Student: A phenylalanine on a loop stands out among the many charged residues of this site on bacterial copper resistance protein C. What suits such a surface?

The target is: MASSASSLRYALIALAGMLATPAALAHAHLTQQNPAANAQVTASPQALTLNFSEGVEPAFSGATLTGPQKEQIKTGKATRNEQDKTQLIIPLVQSLETGKYTVDWHVVSVDGHKTKGQYSFSVK

The starting nanobody is: QLQLVETGGGLVKPGGSLRLSCVVSGFTVGSYGMAWVRQAPGKELEWVSSITSDDGSTYYEDSVKGRFTISTDNAKNTLYLQMSSLKPEDTAVYYCARIGSYDDDDDDIHWGQGTQVTVSS

The predicted pose of the binder on its target:
């Protein structure tokens, strides 16, 4: 019920969180997430979407989702949006309960660079 | 005719070493991101290592860091994986793969046929 409005309000916060200047090497780094980093969403998302500064290879990329009791949450196979090769999509195969979730991601870019990082979001 | 051909697999005892070679044709090995990927019996494909086209940076899966070294030889158009301190869990078919390049609109990964590595007493 009433699940969509909160996500729009937090999208700008995710962009601000990227003000840290990552390594001067132009490697894939996370530019946007849905749910956004530090967002509080009211409905369980159907997928995690992660946008990067470069194209990514989904066959060698993925994420681990950890729940509020430090349990690993099962996800579907990572795919790439073929209309936007910078976007990795990780389907959720179960509804998320209330709590804080941590995403540990890793990607291999189209030209072979590997990067990794972490962010969190919450479900109310 | 784009081809990737792996050689150098075999049976080796724990603690031993092997060097895998992947001779490529139809493209220049240093112009693309290249990878080694392995598949153990009954398991999914696992990325092992990659080397980048832009500056030759190398990356390794955590369980092989310090034991495996990826490299290329442009004169021989060959990708290598030097494997040392081999363990039974390294047993797998090892595939050479061309990941891609930002200068090429070919989005497909191109695979070799694989070479078997068996680490066993």
């Amino acid at each position: 019920m009433a699940s969509s409005a909160s996500s729009l309000r937090y999208a700008l916060i995710a962009l601000a969180g990227m003000l840290a200047t990552p390594a001067a090497l132009a490697h894939a780094h996370l530019t946007q997430q849905n749910p956004a980093a530090n967002a509080q969403v009211t409905a369980s998302p159907q997928a995690l979407t992660l946008n990067f500064s470069e194209g990514v290879e989904p066959a060698f990329s993925g994420a681990t989702l950890t729940g509020p009791q430090k349990e690993q949450i099962k996800t579907g196979k990572a795919t790439r949006n073929e209309q936007d090769k910078t976007q990795l999509i990780i389907p959720l195969v179960q509804s998320l309960e209330t709590g804080k979730y941590t995403v540990d991601w890793h990607v291999v870019s189209v030209d072979g660079h590997k990067t990794k990082g972490q962010y969190s979001f919450s479900v109310k | 005719q784009l081809q990737l051909v792996e050689t150098g697999g075999g049976l080796v005892k724990p603690g031993g070493s092997l060097r895998l070679s992947c001779v490529v044709s139809g493209f220049t090995v240093g112009s693309y991101g290249m990878a080694w990927v392995r598949q153990a019996p009954g398991k999914e494909l696992e990325w092992v290592s990659s080397i980048t086209s832009d500056d030759g940076s190398t990356y390794y899966e955590d369980s092989v860091k310090g034991r495996f070294t990826i490299s290329t030889d442009n004169a021989k158009n060959t990708l290598y994986l030097q494997m040392s301190s081999l363990k039974p869990e390294d047993t797998a078919v090892y595939y050479c793969a061309r990941i891609g390049s930002y200068d090429d609109d070919d989005d497909d990964i191109h695979w070799g046929q694989g070479t078997q590595v068996t680490v066993s007493s």

Tutor: The nanobody initially surrounds that residue, Phe60, with its Val37, Trp47, Ile99, Ile109 and Trp111. All structures and binding outcomes here are computed predictions, with no experimental measurement behind them. Each trial alters the reference, meaning the best design so far.

Student: In CDR3, Asp107 forms a salt bridge with target Lys85. What does D107E do?

Tutor: It gives a predicted loss, with no reliable pose. The charge is unchanged, so the extra length may fit poorly.

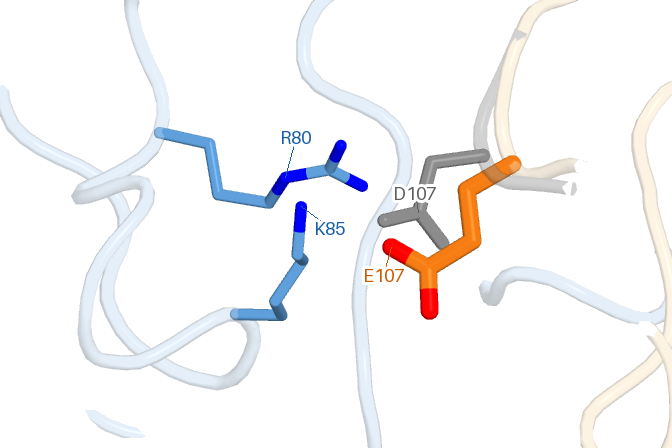
D107E is overlaid on the earlier pose, with the old side chain gray, the new one orange, and target Arg80 and Lys85 blue. Throughout, dashed lines are the polar contacts of just the one model drawn; the text goes by what most predictions agree on, which may be fewer bonds.

Student: What about T52N with S57Y in CDR2? Thr52 rests against target Gly112 and His113, while Ser57 only grazes His113.

Tutor: The pair comes out far behind in the prediction and cannot be placed confidently. Either substitution could be responsible.

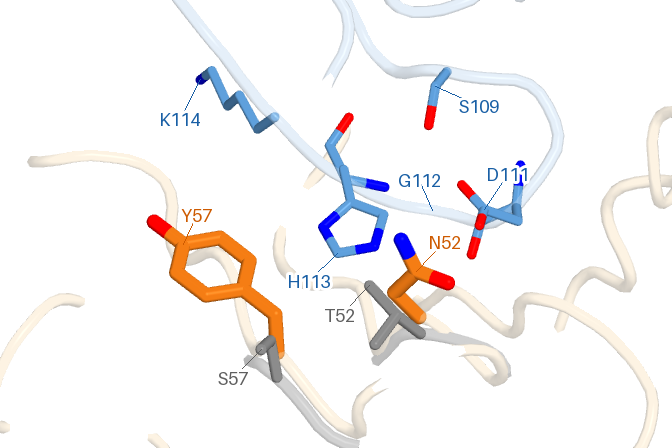
T52N and S57Y are overlaid on the earlier pose near target Gly112 and His113.

Student: Tyr102 in CDR3 hydrogen-bonds to target Glu54 and contacts Val110 and Asp111. How does Y102R fare?

Tutor: It is predicted to boost binding and becomes the reference. Arg102 forms salt bridges with Glu54 and Asp111, and binder Ser53 gains a backbone hydrogen bond to Asp111. A positive charge probably suits this acidic pair.

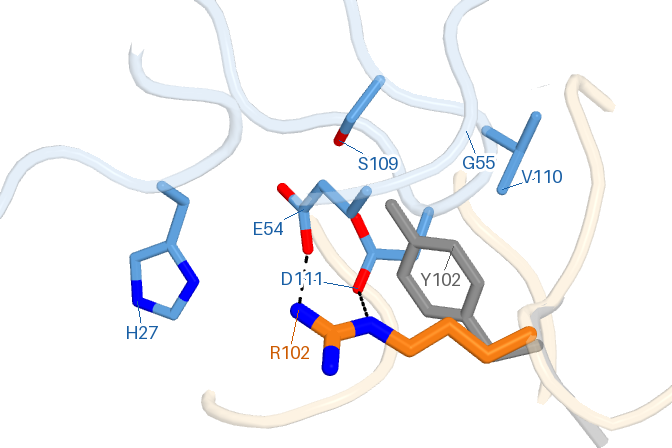
Y102R is shown with target Glu54, Val110 and Asp111.

Student: And Y59K? In CDR2, Tyr59 lies against target His113 and Lys114, hydrogen-bonding to the histidine.

Tutor: That is a far poorer predicted binder, without a dependable pose. Losing the ring and bringing positive charge near Lys114 may both hurt.

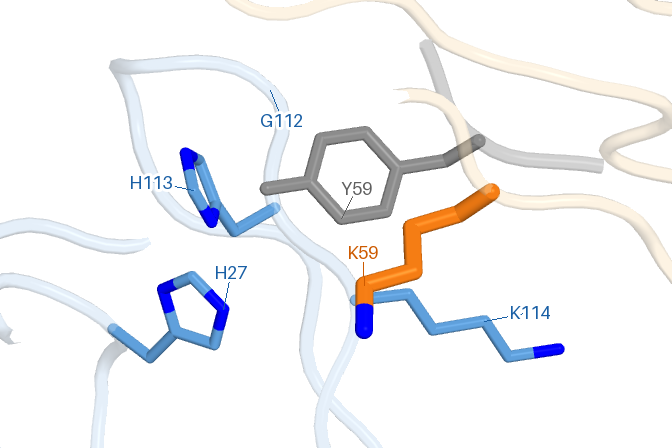
Y59K appears beside target His113 and Lys114.

Student: Binder Thr52 now touches target Asp111, Gly112 and His113. What happens with T52L?

Tutor: The predicted loss is large, and the pose uncertain. Leucine may be too bulky so close to the target's backbone.

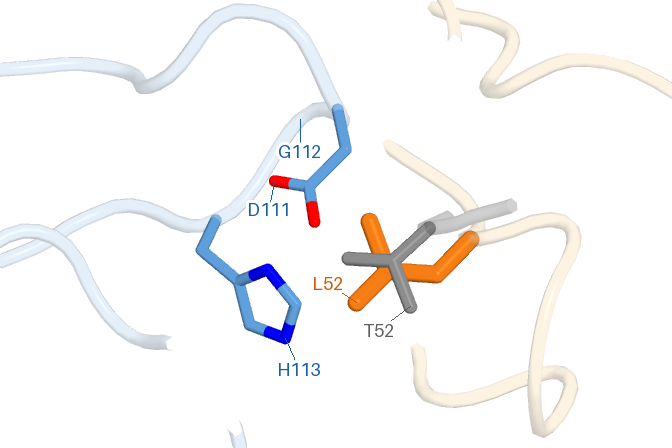
T52L is shown with target Asp111, Gly112 and His113.

Student: D104Q and I109L come together in CDR3. Asp104 has no stable contact, while Ile109 meets target Glu57 and Phe60.

Tutor: They bring a predicted gain, and both are kept. Gln104 has no stable contact either, and Leu109 keeps the same partners. Binder Ser50 gains contact with target Gly112. Binder Asp107 reaches target Val110 but loses a salt bridge to Arg80, and binder Trp111 leaves Phe60. Repacking may help, though neither substitution can be credited alone.

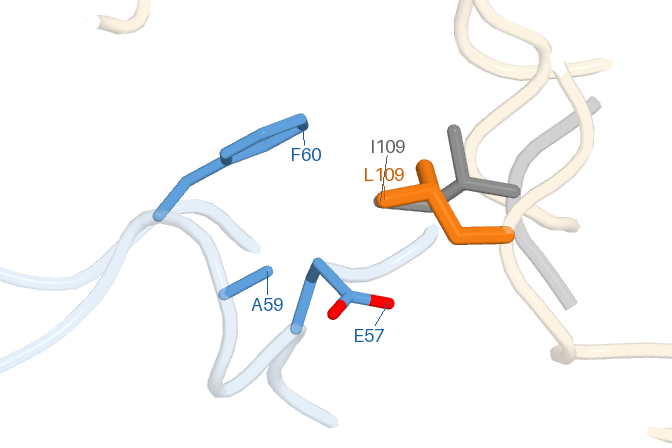
I109L appears with target Glu57, Ala59 and Phe60.

Student: What of D107E with L109V? Asp107 pairs with target Lys85 and touches Val110, and Leu109 lies against Glu57 and Phe60.

Tutor: Together they are predicted to diminish binding sharply. Yet Glu107 forms salt bridges with target Arg80 and Lys85, and Val109 retains both partners. Binder Asp54 loses its packing against target His113, but the contacts hardly explain so large a drop.

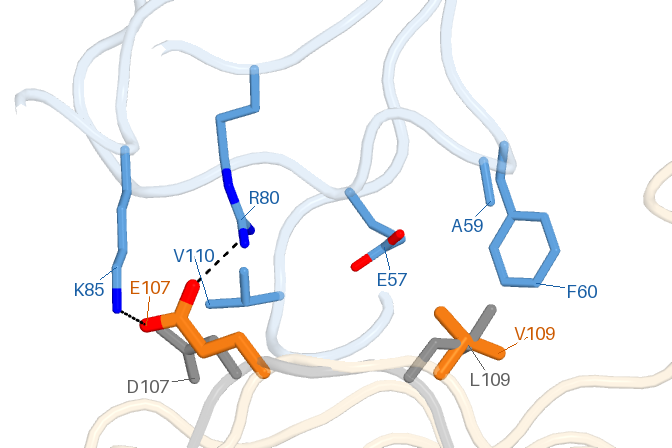
D107E and L109V are shown with target Glu57, Phe60, Arg80 and Lys85.

Student: Arg102 currently has a salt bridge to target Glu54 and touches Asp111. What does the reversal, R102Y, do?

Tutor: It comes out behind in the prediction. Tyrosine hydrogen-bonds to both acids, which suggests that neutral bonds cannot replace arginine's charge.

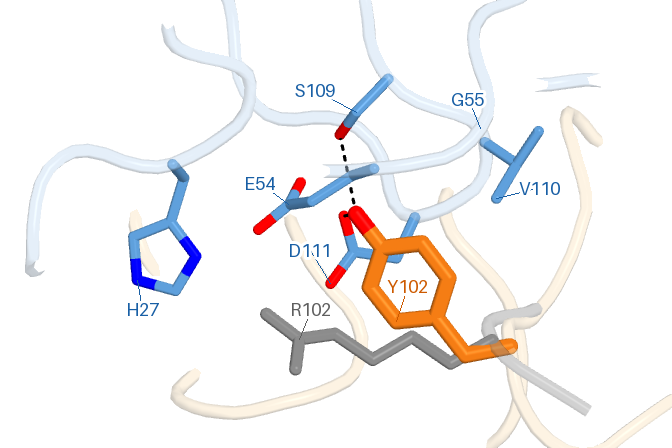
R102Y appears beside target Glu54, Val110 and Asp111.

Student: Ser101 in CDR3 only brushes target Val110. How about S101I?

Tutor: It gives a large predicted loss. Isoleucine also makes little contact with Val110, so the contacts offer no explanation. Perhaps its bulk disturbs the binder's loop.

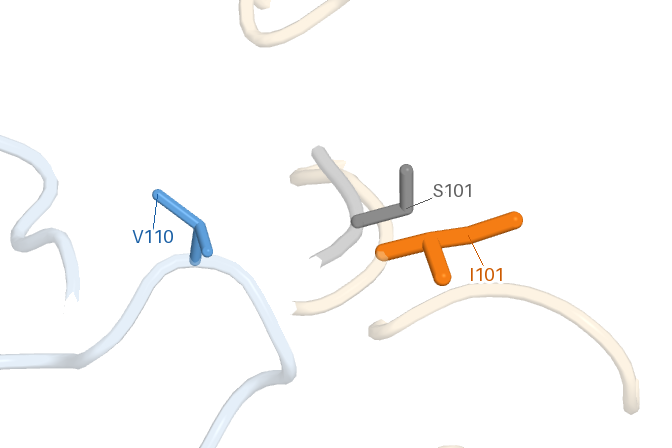
S101I is shown near target Val110.

Student: In CDR1, Gly33 lightly touches target Val110, Asp111 and Gly112. What follows from G33Y?

Tutor: The result is a much poorer predicted binder with no trustworthy pose. There may be no room for a ring.

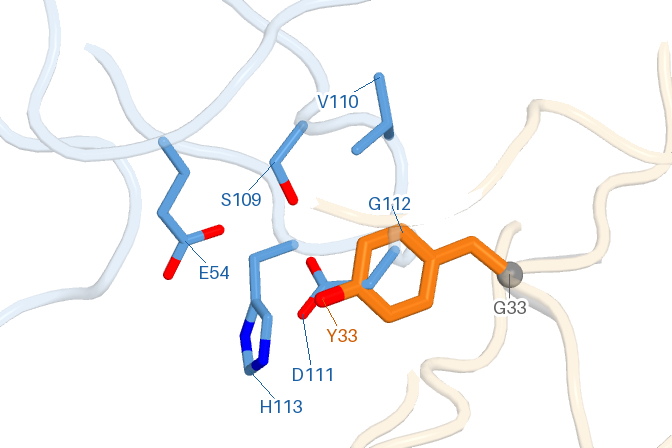
G33Y is overlaid on the earlier pose near target Val110, Asp111 and Gly112.

Student: And G33K, facing those same residues?

Tutor: It too falls far behind in the prediction, its placement uncertain. Lysine is flexible and could complement target Asp111, so lack of space is the likelier problem.

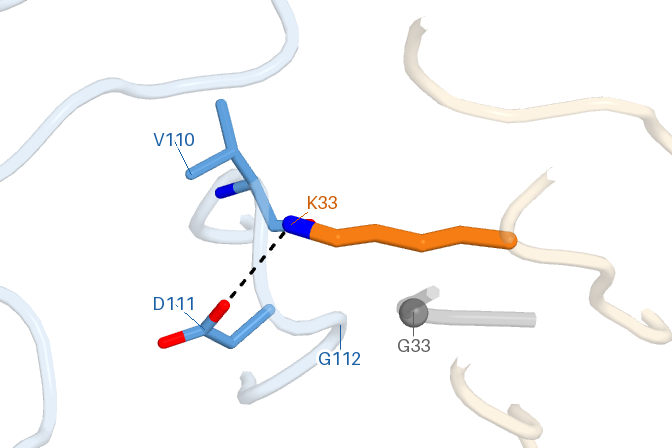
G33K appears with target Val110, Asp111 and Gly112.

Student: Asp54 in CDR2 packs against and hydrogen-bonds to target His113, close to the similarly charged Asp111. What does D54H do?

Tutor: It is predicted to diminish binding. His54 hydrogen-bonds to Asp111 but gives up His113, a contact apparently worth more than relief from repulsion.

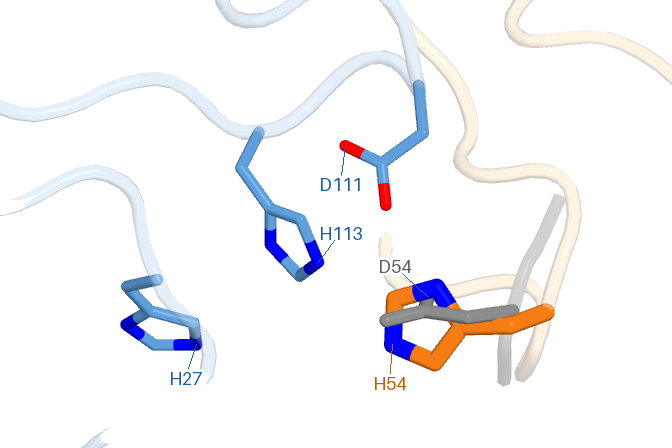
D54H is shown with target Asp111 and His113.

Student: What about D107Y, replacing the aspartate that pairs with target Lys85 and touches Val110?

Tutor: It comes out ahead in the prediction and joins the reference. Tyr107 lies against Lys85 and Val110, while its backbone hydrogen-bonds to target Arg80. Binder Ser53 and the Arg102 backbone each gain a hydrogen bond to target Asp111. The ring plausibly suits the valine and lysine's hydrocarbon stem, helping the binder settle.

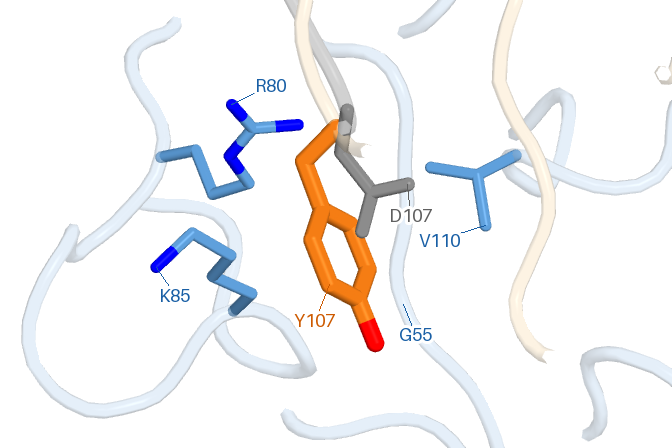
D107Y appears with target Arg80, Lys85 and Val110.

Student: Binder Ser101 now grazes target Val110 and Asp111. How does S101H compare?

Tutor: It is a poorer predicted binder. His101 only skims Val110, and both newly gained bonds to Asp111 disappear, possibly because the larger residue shifts the loop.

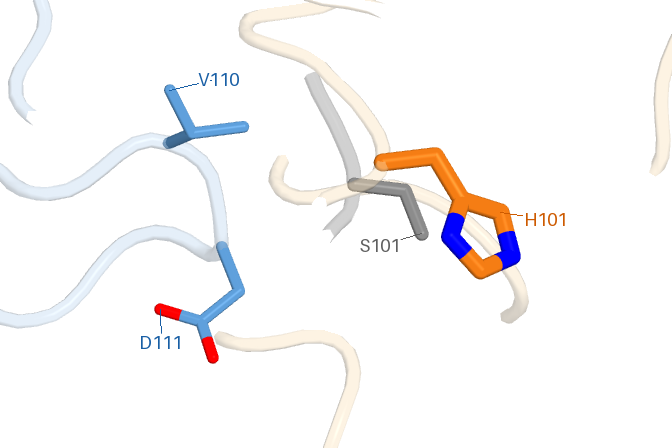
S101H is shown near target Val110 and Asp111.

Student: And Y107E, where the tyrosine contacts target Arg80, Lys85 and Val110?

Tutor: That brings a predicted loss. Glu107 still touches Lys85 and Val110, but the backbone bond to Arg80 goes, along with those two bonds to Asp111. Binder Asp108 also nears the like charge of target Glu82. The ring's fit seems to matter more than a negative charge.

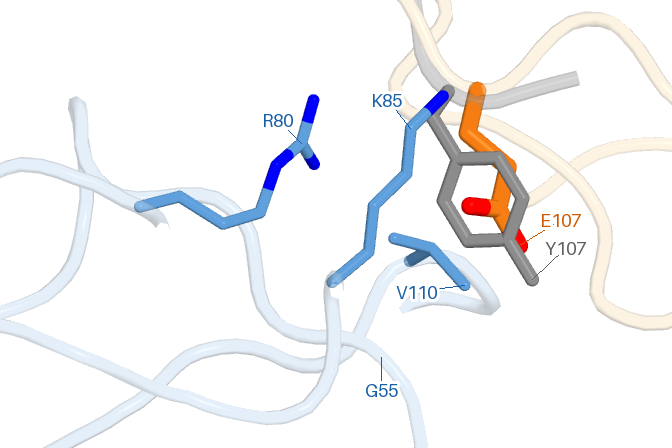
Y107E appears beside target Arg80, Lys85 and Val110.

Student: What if Y107R replaces that same tyrosine?

Tutor: The predicted loss is large. Arg107 touches target Lys85, placing two positive charges together, and the same three hydrogen bonds vanish. Repulsion probably adds to the cost of losing the ring.

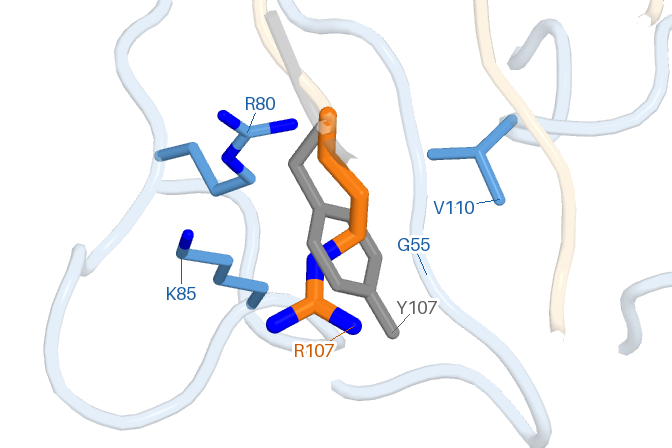
Y107R is shown with target Arg80, Lys85 and Val110.

Student: Ile99 in CDR3 sits against target Glu57, Phe60 and Val110. What does I99G do?

Tutor: It is predicted to diminish binding greatly. Glycine scarcely reaches Val110, binder Ser53 loses its bonds to target Asp111, and binder Asp54 stops packing against His113. Removing this hydrophobic support likely loosens the neighbouring interface.

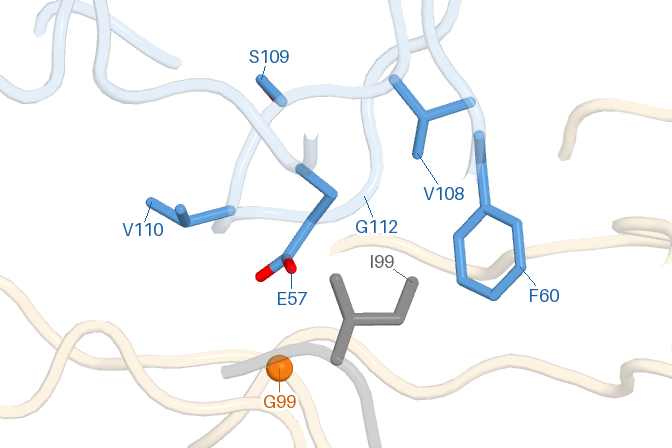
I99G appears with target Glu57, Phe60 and Val110.

Student: And I99M with S101L, changing that isoleucine and the serine that brushes target Val110 and Asp111?

Tutor: The pair lands far behind in the prediction. Met99 keeps isoleucine's partners and adds target Gly112, while Leu101 makes no lasting contact. Binder Thr52 and Ser53 lose contacts with Asp111. Bulk at position 101 is a plausible cause, given the earlier trials, but methionine's share is unknown.

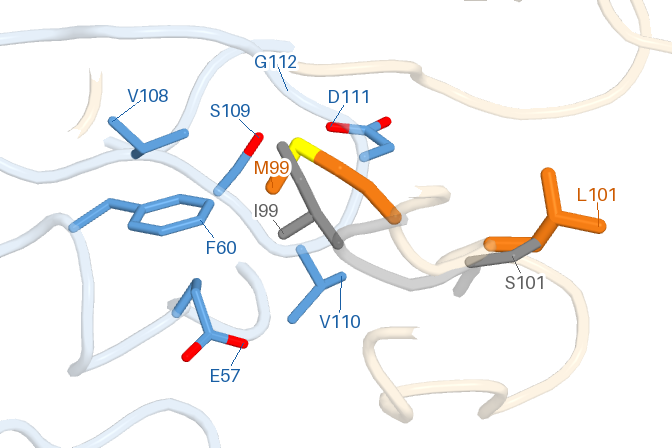
I99M and S101L are shown with target Phe60, Val110, Asp111 and Gly112.

Student: Which design is best overall?

Tutor: The one carrying Y102R, D104Q, D107Y and I109L. It is a far better predicted binder than the start, with a confidently modelled interface.

Its sequence is: QLQLVETGGGLVKPGGSLRLSCVVSGFTVGSYGMAWVRQAPGKELEWVSSITSDDGSTYYEDSVKGRFTISTDNAKNTLYLQMSSLKPEDTAVYYCARIGSRDQDDYDLHWGQGTQVTVSS

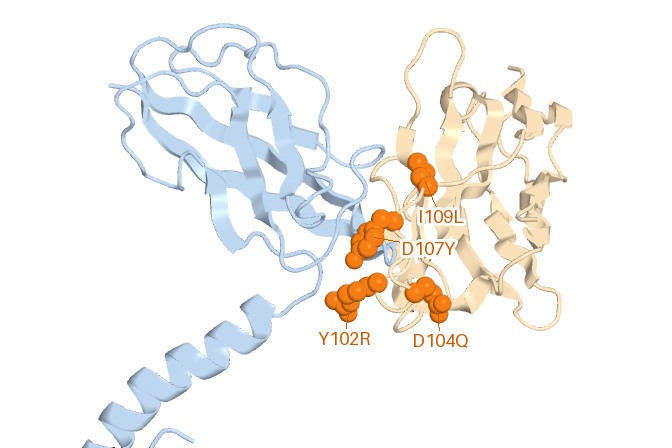
The whole complex shows the target in pale blue and the binder in pale orange, with the substituted side chains as orange spheres.

Student: So what does this target want from a binder?

Tutor: The predictions favor hydrophobic cover for target Phe60, supplied by binder Val37, Trp47, Ile99 and Leu109. They favor a positive Arg102 by target Glu54 and Asp111, and an aromatic Tyr107 against target Lys85 and Val110. Along the target stretch from Val110 to Lys114, they favor a close, hydrogen-bonded fit, using the binder's small polar Ser50, Thr52, Ser53 and Asp54, its Tyr59 and its Gly100 backbone.

On the binder, they argue against bulk at 33, 52 and 101, histidine at 54, lysine at 59, glycine at 99, and glutamate or arginine at 107. Even positions with little contact may need to stay small, and extra salt bridges do not guarantee a predicted gain.